# Nanobody variants against a DUF370 domain-containing protein

The target was a DUF370 domain-containing protein from Acidaminococcaceae.

Target sequence: MYVHLGGGCLIRAAEIIGIFSVKDNKDFYKGLKNKDGKFYEAEDLSEGGVIDSIVLSQEKIYLSAVSASTLQKRINQKLIYHNGGNNG

Starting nanobody (VHH), numbered sequentially along the chain: QVQLQESGGGLVQPGGSLRLSCAASGFNLSDFAMYWVRQAPEKGLEWVSTINGGDGKTYYKESVKGRFTVSRDNAKNTLYLQMNSLKPEDAAQYYCATIGRKSLLPRVIYRGQGTQVTVSS

Folding the sequences together gives this model.
Amino acid sequence: MYVHLGGGCLIRAAEIIGIFSVKDNKDFYKGLKNKDGKFYEAEDLSEGGVIDSIVLSQEKIYLSAVSASTLQKRINQKLIYHNGGNNG
Amino acid sequence: QVQLQESGGGLVQPGGSLRLSCAASGFNLSDFAMYWVRQAPEKGLEWVSTINGGDGKTYYKESVKGRFTVSRDNAKNTLYLQMNSLKPEDAAQYYCATIGRKSLLPRVIYRGQGTQVTVSS
């Protein structure tokens, strides 16, 4: 089952550990930048847009322009079945 | 093997203090950003604090600023969270975490089993 994070990125829902709004976690977001302002420990999916959410997955941190509430709705209501179809 | 082990949780009255420890093995924790996160029953995971690898710059969730202090002891390879002026809303299972990259493999998020903090009158 996959969730779209924006920026053309799909990840398996089971790999998501936490979803955090940047608005409510400003210093978490600040801490993801290194000294030269780059995101060495996070993948920026915003394509130059406003980053609204931080997605903690098993493999990395993603920065998404999709809001945390929208991502949570996608996880809860709109799962993409992977291989094996509707009767898994 | 890479391991993180949290300890130091317990029961405390409101206004009390606890110091959590996170012992790391299998990697040098000062080279990696280290995170404290927490989860209360029936709630989502909540970020609490970060200490960056290398420079050791610290960051805190707004509601814990001035009350919590993250630190590390490089000689003991141990991360700490000093929690003062504890409130009932701080009650949770606390985890330390890091992200596998470069020399720390596989590329996954590493976290321990957690340590429970309970705040009650």

Every structure and outcome described here was predicted by computation, and none came from a measurement.

## Trial 1: Arg107 to Glu

Arg107, in the binder's CDR3, was changed to Glu, reversing the charge of a residue that only grazed the target's Gln58 and Glu59. The modelled interaction got weaker, and the starting design remained the running best. The variant could not be placed reliably on the target. Repulsion between the new carboxylate and the target's Glu59 was a plausible cause.

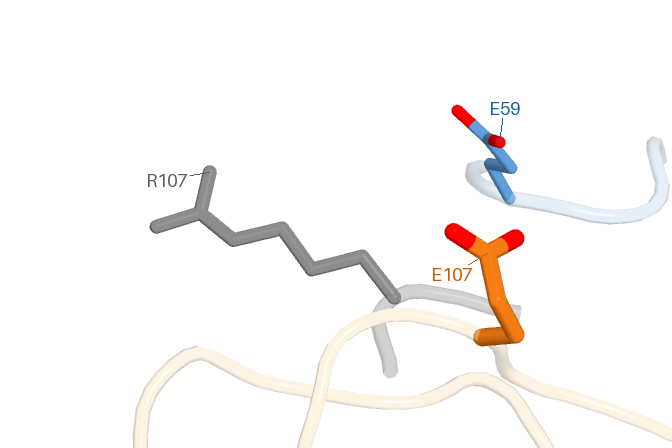
Arg107 to Glu beside target Glu59, with the old side chain in gray, the new one in orange and the target residue in blue. Here and below, any dashes link polar atoms that lie close in one sampled model; the text goes by what most predictions agree on, which may be fewer bonds.

## Trial 2: Thr50 to Gln

Thr50 in the binder's CDR2, which lightly touched the target's helical Phe28, became the longer Gln. This weakened the modelled interaction, and Thr was kept. No dependable binding geometry emerged, so the new contacts were unknown. The space beside the helix may have been too tight for a longer side chain.

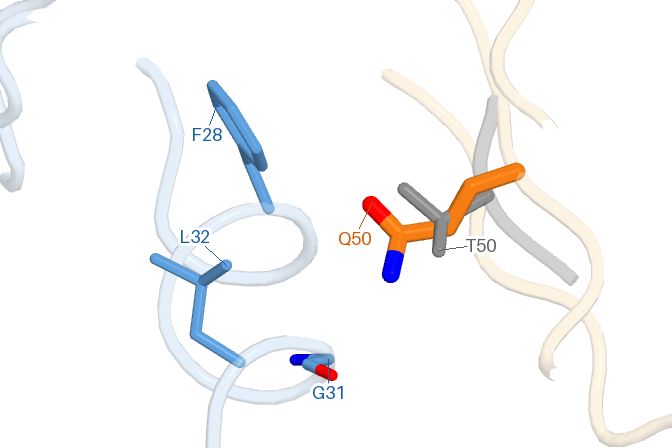
Thr50 to Gln, with target Phe28, Gly31 and Leu32.

## Trial 3: Ile109 to Phe

Phe replaced Ile109 in CDR3. The Ile had rested against the target's Ile17, Leu56, Ser57 and Gln58, and shared a backbone hydrogen bond with Gln58. The modelled interaction got stronger, and this variant became the running best.

Phe109 packed against the target's Ile17 and Leu56. The binder's Ile99 gained contact with target Phe28 and Leu56, and its Lys102 with target Glu59, while its Tyr59 left target Lys30. The broad aromatic ring probably covered the hydrophobic strand residues better, although the surrounding adjustments may also have helped.

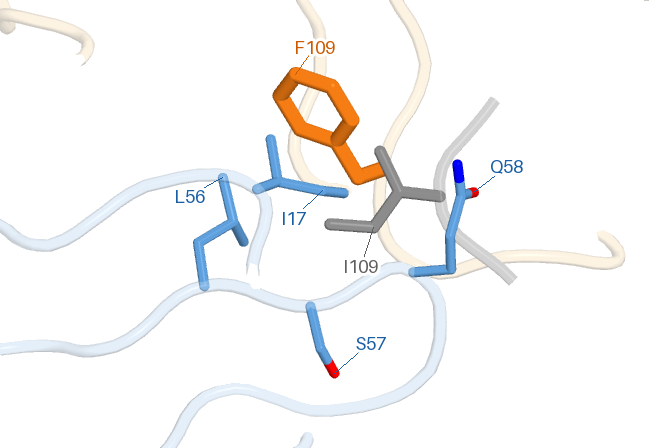
Ile109 to Phe, with target Ile17, Leu56, Ser57 and Gln58.

## Trial 4: Thr50 to Ile

The binder's Thr50, still just brushing target Phe28, was changed to Ile, which is similarly branched but larger and nonpolar. The result was a weaker modelled interaction than the running best's, so the change was dropped.

Ile50 only skimmed the target's Asp27 and Phe28. The binder's framework Trp47 gained a hydrogen bond to target Asn25, and its Lys102 lost contact with target Glu59. As with Gln, extra bulk seemed unwelcome here, and it brought no firm packing in return.

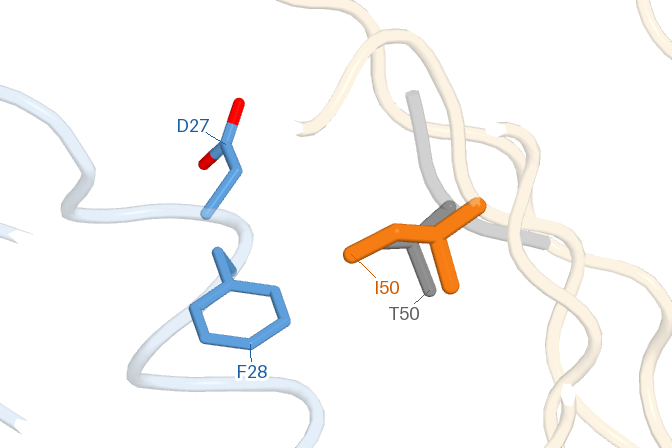
Thr50 to Ile, with target Asp27 and Phe28.

## Trial 5: Tyr59 to Arg

Tyr59 in the binder's CDR2 lay against Asp27 of the target helix and was changed to Arg. The modelled interaction became far weaker, and Tyr stayed. The variant's position on the target was too uncertain to assign contacts. Although Arg can pair with Asp, the helix probably needed the flat, rigid surface of the ring more than a flexible positive charge.

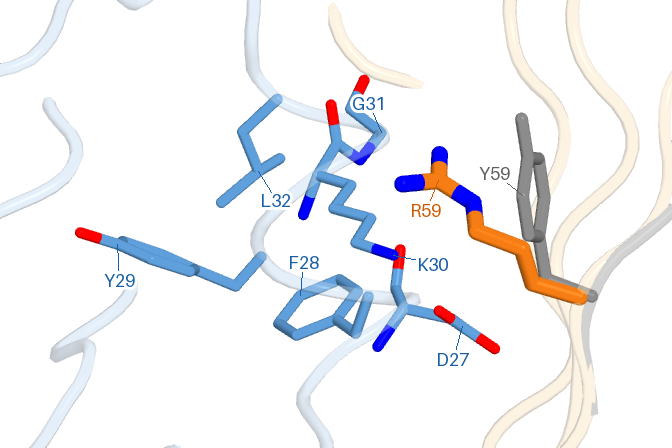
Tyr59 to Arg, with the variant laid onto the earlier design's pose beside target residues Asp27 through Leu32.

## Trial 6: Phe109 to Pro

Pro was put in place of the binder's Phe109, whose ring covered target Ile17 and Leu56. Compared with the running best, the modelled interaction was weaker, and Phe was retained.

The binder shifted, leaving Pro109 in only faint contact with target Gln58. New contacts formed, including a backbone hydrogen bond from binder Gly100 to that Gln, but the binder's Tyr59, Ile99 and Arg101 came away from the target's Asp27, Phe28 and Glu41, respectively. Pro lacks both the aromatic surface and a backbone NH, and either loss could have unseated CDR3.

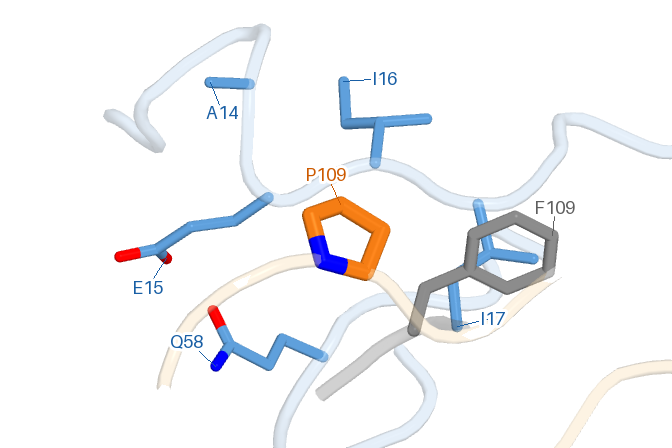
Phe109 to Pro, with the old binder laid onto the new pose and target residues including Ile16, Ile17 and Gln58.

## Trial 7: Ile99 to Val

Ile99 in CDR3, which sat among the target's Phe28, Leu32, Leu56 and Ile61, was shortened by one carbon to Val. The modelled interaction weakened, leaving the running best as it was. Val99 kept no consistent contact with the target, and binder Lys102 parted from target Glu59. The full length of Ile appeared necessary to reach this hydrophobic cluster.

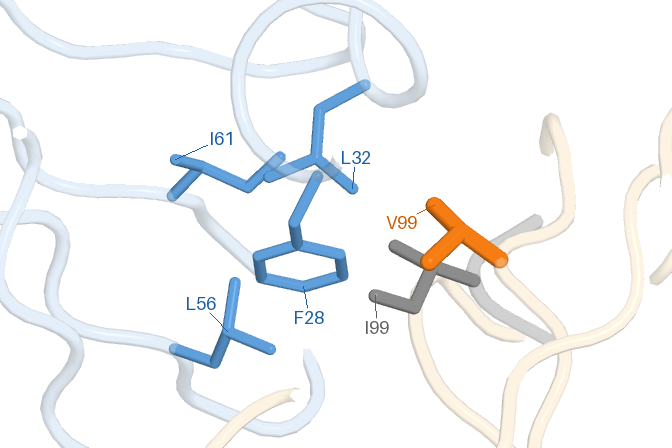
Ile99 to Val, with target Phe28, Leu32, Leu56 and Ile61.

## Trial 8: Arg101 to Trp

Trp replaced Arg101 in CDR3. The Arg had leaned on the target's loop residues Tyr40 and Glu41 and formed a hydrogen bond to Tyr40. The modelled interaction was about as strong as before, and the change was not carried forward.

Trp101 found no lasting partner on the target, and binder Lys102 again lost target Glu59. Since giving up these contacts cost so little, they probably contributed little to the predicted binding.

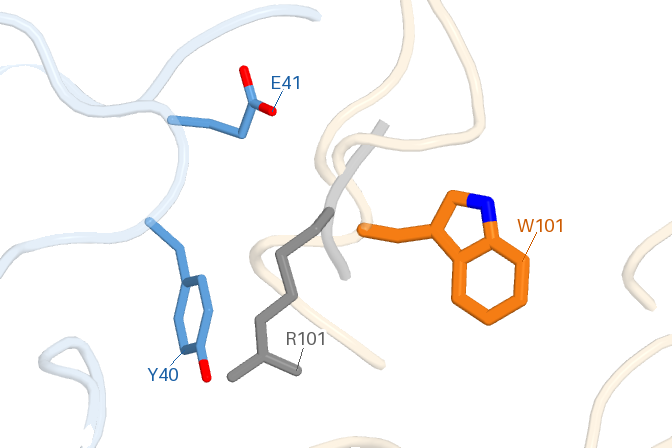
Arg101 to Trp, with target Tyr40 and Glu41.

## Trial 9: Thr50 to Glu

The binder's Thr50, at the edge of contact with target Phe28, was changed to Glu. A much weaker modelled interaction followed, and Thr was kept. The prediction gave no trustworthy placement for the variant. Glu is close in size to Gln, so the larger penalty suggested a cost of charge on top of crowding, perhaps from partial burial or from the target's nearby Asp27.

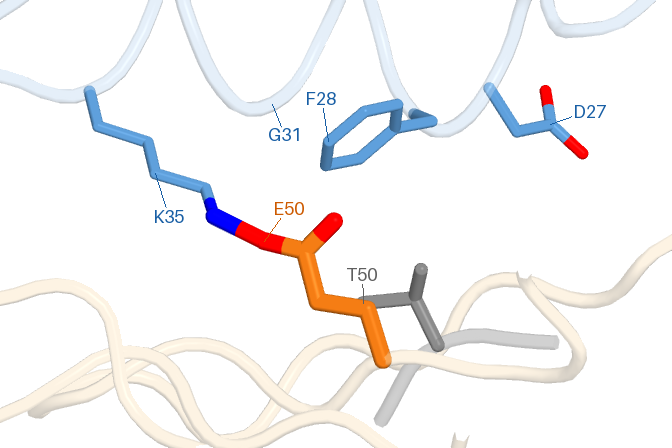
Thr50 to Glu, with target Asp27, Phe28, Gly31 and Lys35.

## Trial 10: Phe109 to Ala

The binder's Phe109 was cut back to Ala, removing the ring that lay on target Ile17 and Leu56. The modelled interaction came out weaker, and the running best stood.

Ala109 touched target Gln58 and made a backbone hydrogen bond with it, while the binder's neighbouring Val108 lost its own such bond. Among other adjustments, binder Arg101 gained a salt bridge with target Glu41, and binder Ile99 left target Phe28. The new polar contacts apparently could not make up for the lost hydrophobic packing.

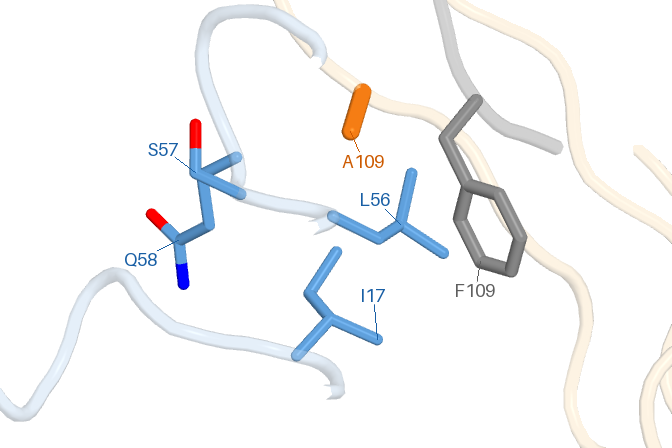
Phe109 to Ala, with target Ile17, Leu56, Ser57 and Gln58.

## Trial 11: Ala33 to Asn

Ala33 in CDR1, which had no regular contact with the target, became Asn. This made the modelled interaction stronger, and Asn33 joined Phe109 in the running best.

The new side chain packed against the target's Glu41 and formed a hydrogen bond to it. Binder Tyr59 regained target Lys30, whereas the binder's Ile99, Arg101 and Lys102 lost packing with the target's Phe28, Tyr40 and Glu59, respectively. The gain most likely came from the amide, which can donate a hydrogen bond to a carboxylate as a methyl group cannot.

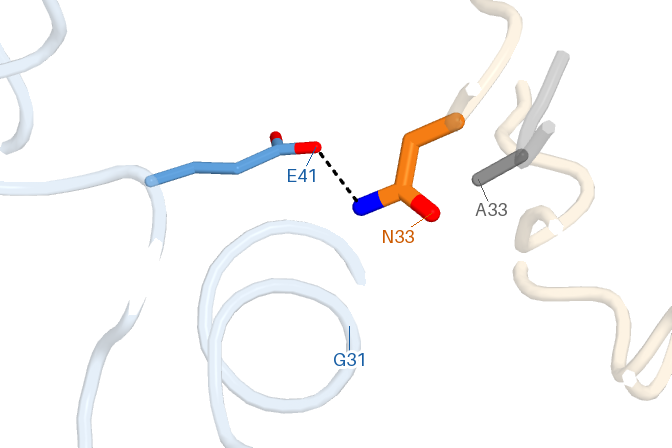
Ala33 to Asn, with target Gly31 and Glu41.

## Trial 12: Phe109 to Asn

Asn replaced the binder's Phe109, which in the running best now contacted target Ile17, Leu56 and Gln58 and had a backbone hydrogen bond with Gln58. The modelled interaction got far weaker, and the change was discarded.

The binder moved on the target, with its Asn109 scarcely reaching target Gln58 and its Ile99 picking up target Lys60. A small polar amide was presumably a poor match for the hydrophobic patch that the ring had covered.

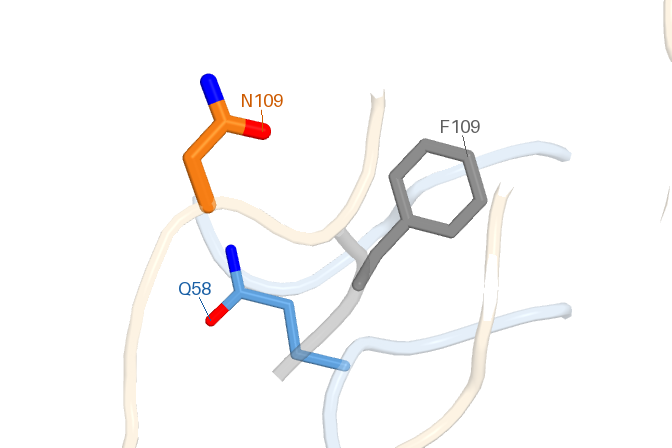
Phe109 to Asn near target Gln58, with the old binder laid onto the new pose.

## Trial 13: Phe109 to Ile

The binder's Phe109, seated on target Ile17, Leu56 and Gln58, was returned to the starting Ile, this time with Asn33 present. The reversal weakened the modelled interaction, so Phe stayed.

Ile109 met the target's Leu56, Glu59 and Lys60, and its backbone hydrogen bond moved to Glu59. The binder gained some packing around target Tyr40 and Glu41, but its Trp47 lost target Phe20. In agreement with trial 3, hydrophobicity alone seemed less effective here than the size and shape of an aromatic ring.

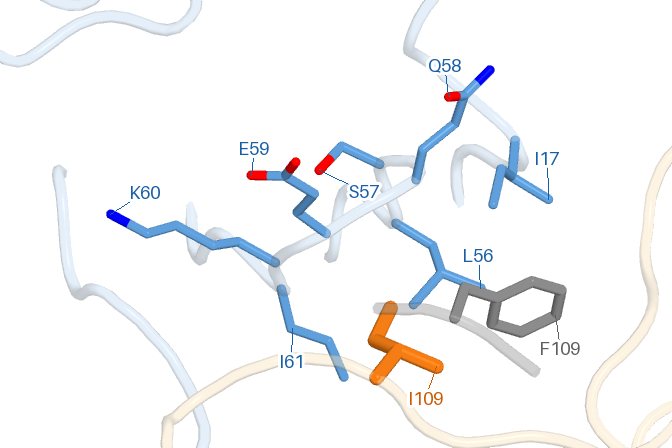
Phe109 to Ile, with target Ile17 and the stretch from Leu56 to Ile61.

## Trial 14: Ile99 to Glu

The binder's Ile99, whose packing partner in the running best was target Ile61, was changed to Glu. The modelled interaction was much weaker, and Ile was retained.

Glu99 still lay against Ile61, and the binder's Arg101 and Val108 gained contact with target Tyr40 and Glu41, respectively, so the contacts alone did not explain the drop. A likely cost was stripping water from a carboxylate in hydrophobic surroundings.

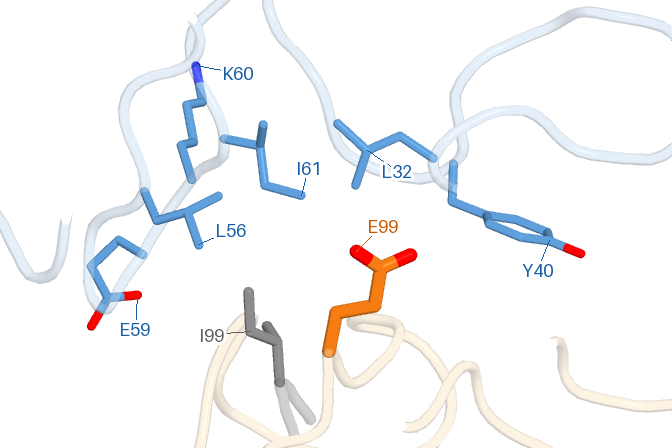
Ile99 to Glu, with target residues including Leu32, Leu56, Glu59 and Ile61.

## Trial 15: Val108 to Arg

Val108 in CDR3, which made only glancing contact with target Gln58, became Arg. The modelled interaction grew far stronger, and the running best now carried Asn33, Arg108 and Phe109.

Arg108 merely brushed the target's Gln58 and Glu59, while the binder's adjacent Arg107 settled against target Lys60. These modest contacts did not account for so large an effect. Longer-range attraction to target Glu59 was one possibility, consistent with the loss when binder position 107 was made acidic.

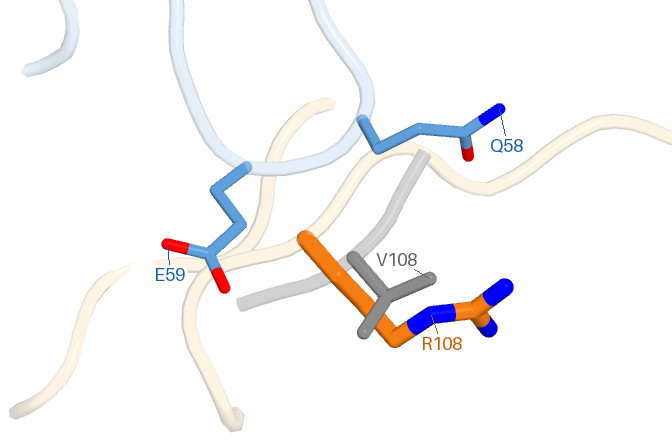
Val108 to Arg, with target Gln58 and Glu59.

## Trial 16: Ile99 to Ser

The small, polar Ser replaced the binder's Ile99, which now touched target Glu41 and Ile61. The modelled interaction got weaker, and the running best was unchanged.

Ser99 kept the contact with Glu41 but no longer reached Ile61. Binder Arg108 gained a backbone hydrogen bond with target Glu59, and binder Arg107 left target Lys60. Taken with Val and Glu, this suggested that position 99 needed both reach and a nonpolar side chain.

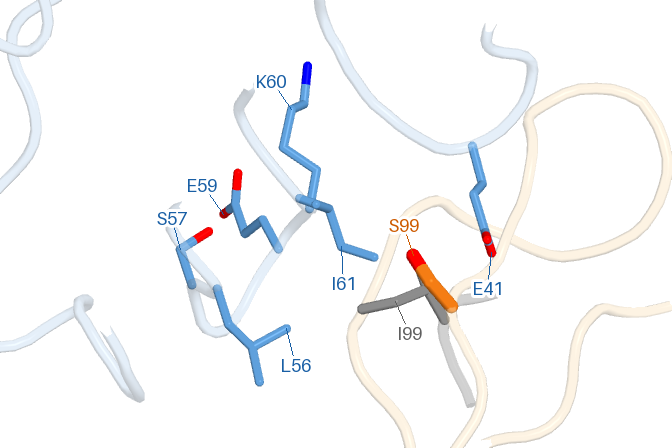
Ile99 to Ser, with target residues including Glu41, Leu56 and Ile61.

## Trial 17: Asp55 to Leu

Asp55 in CDR2, without any persistent target contact, was changed to Leu. The strength of the modelled interaction stayed about level, and Asp was kept. Leu55 also made no stable contact, although binder Asn52 gained a hydrogen bond to the backbone of target Gly31 and binder Ile99 met target Leu56. Position 55 probably lay too far out for its chemistry to matter much.

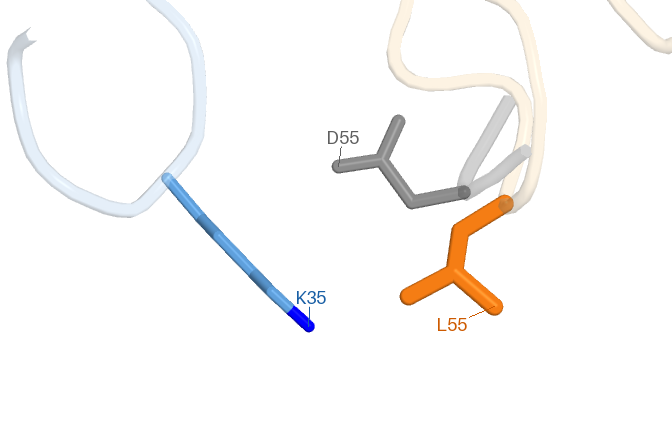
Asp55 to Leu, with target Lys35.

## The final design: Ala33 to Asn, Val108 to Arg and Ile109 to Phe

The best design overall was the variant from trial 15. Its modelled interaction was far stronger than that of the starting design, and its interface was predicted with confidence.

Final sequence: QVQLQESGGGLVQPGGSLRLSCAASGFNLSDFNMYWVRQAPEKGLEWVSTINGGDGKTYYKESVKGRFTVSRDNAKNTLYLQMNSLKPEDAAQYYCATIGRKSLLPRRFYRGQGTQVTVSS

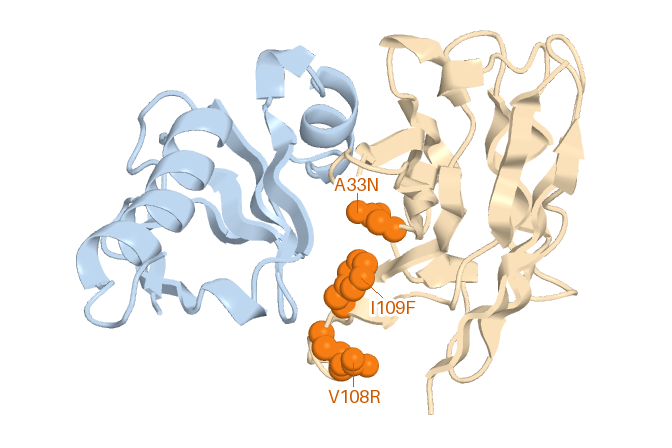
The whole final complex, with the target in pale blue, the binder in pale orange and the side chains that differ from the start as orange spheres.

## What the predictions favored for this target

The predictions favored hydrophobic CDR3 side chains against the target's strands: an aromatic Phe109 over target Ile17 and Leu56, with a backbone hydrogen bond to Gln58, and a full-length Ile99 reaching target Ile61. Near the target's acidic loop residues, they favored a hydrogen bond donor at binder position 33, facing Glu41, and Arg at binder positions 107 and 108, near Glu59.

The target's helix around Asp27 and Phe28 was met by the binder's aromatic Tyr35, Trp47 and Tyr59, with a salt bridge from binder Lys65 to Asp27. Of these binder residues only Tyr59 was varied, so the case for the others rested on contacts alone. Binder positions 55 and 101 each tolerated the change tried.

In the binder, the predictions argued against Glu at 50, 99 or 107, side chains larger than Thr at 50, and Arg in place of Tyr59. They also disfavored shorter or polar residues at 99, and anything tried at 109 that gave up the aromatic ring.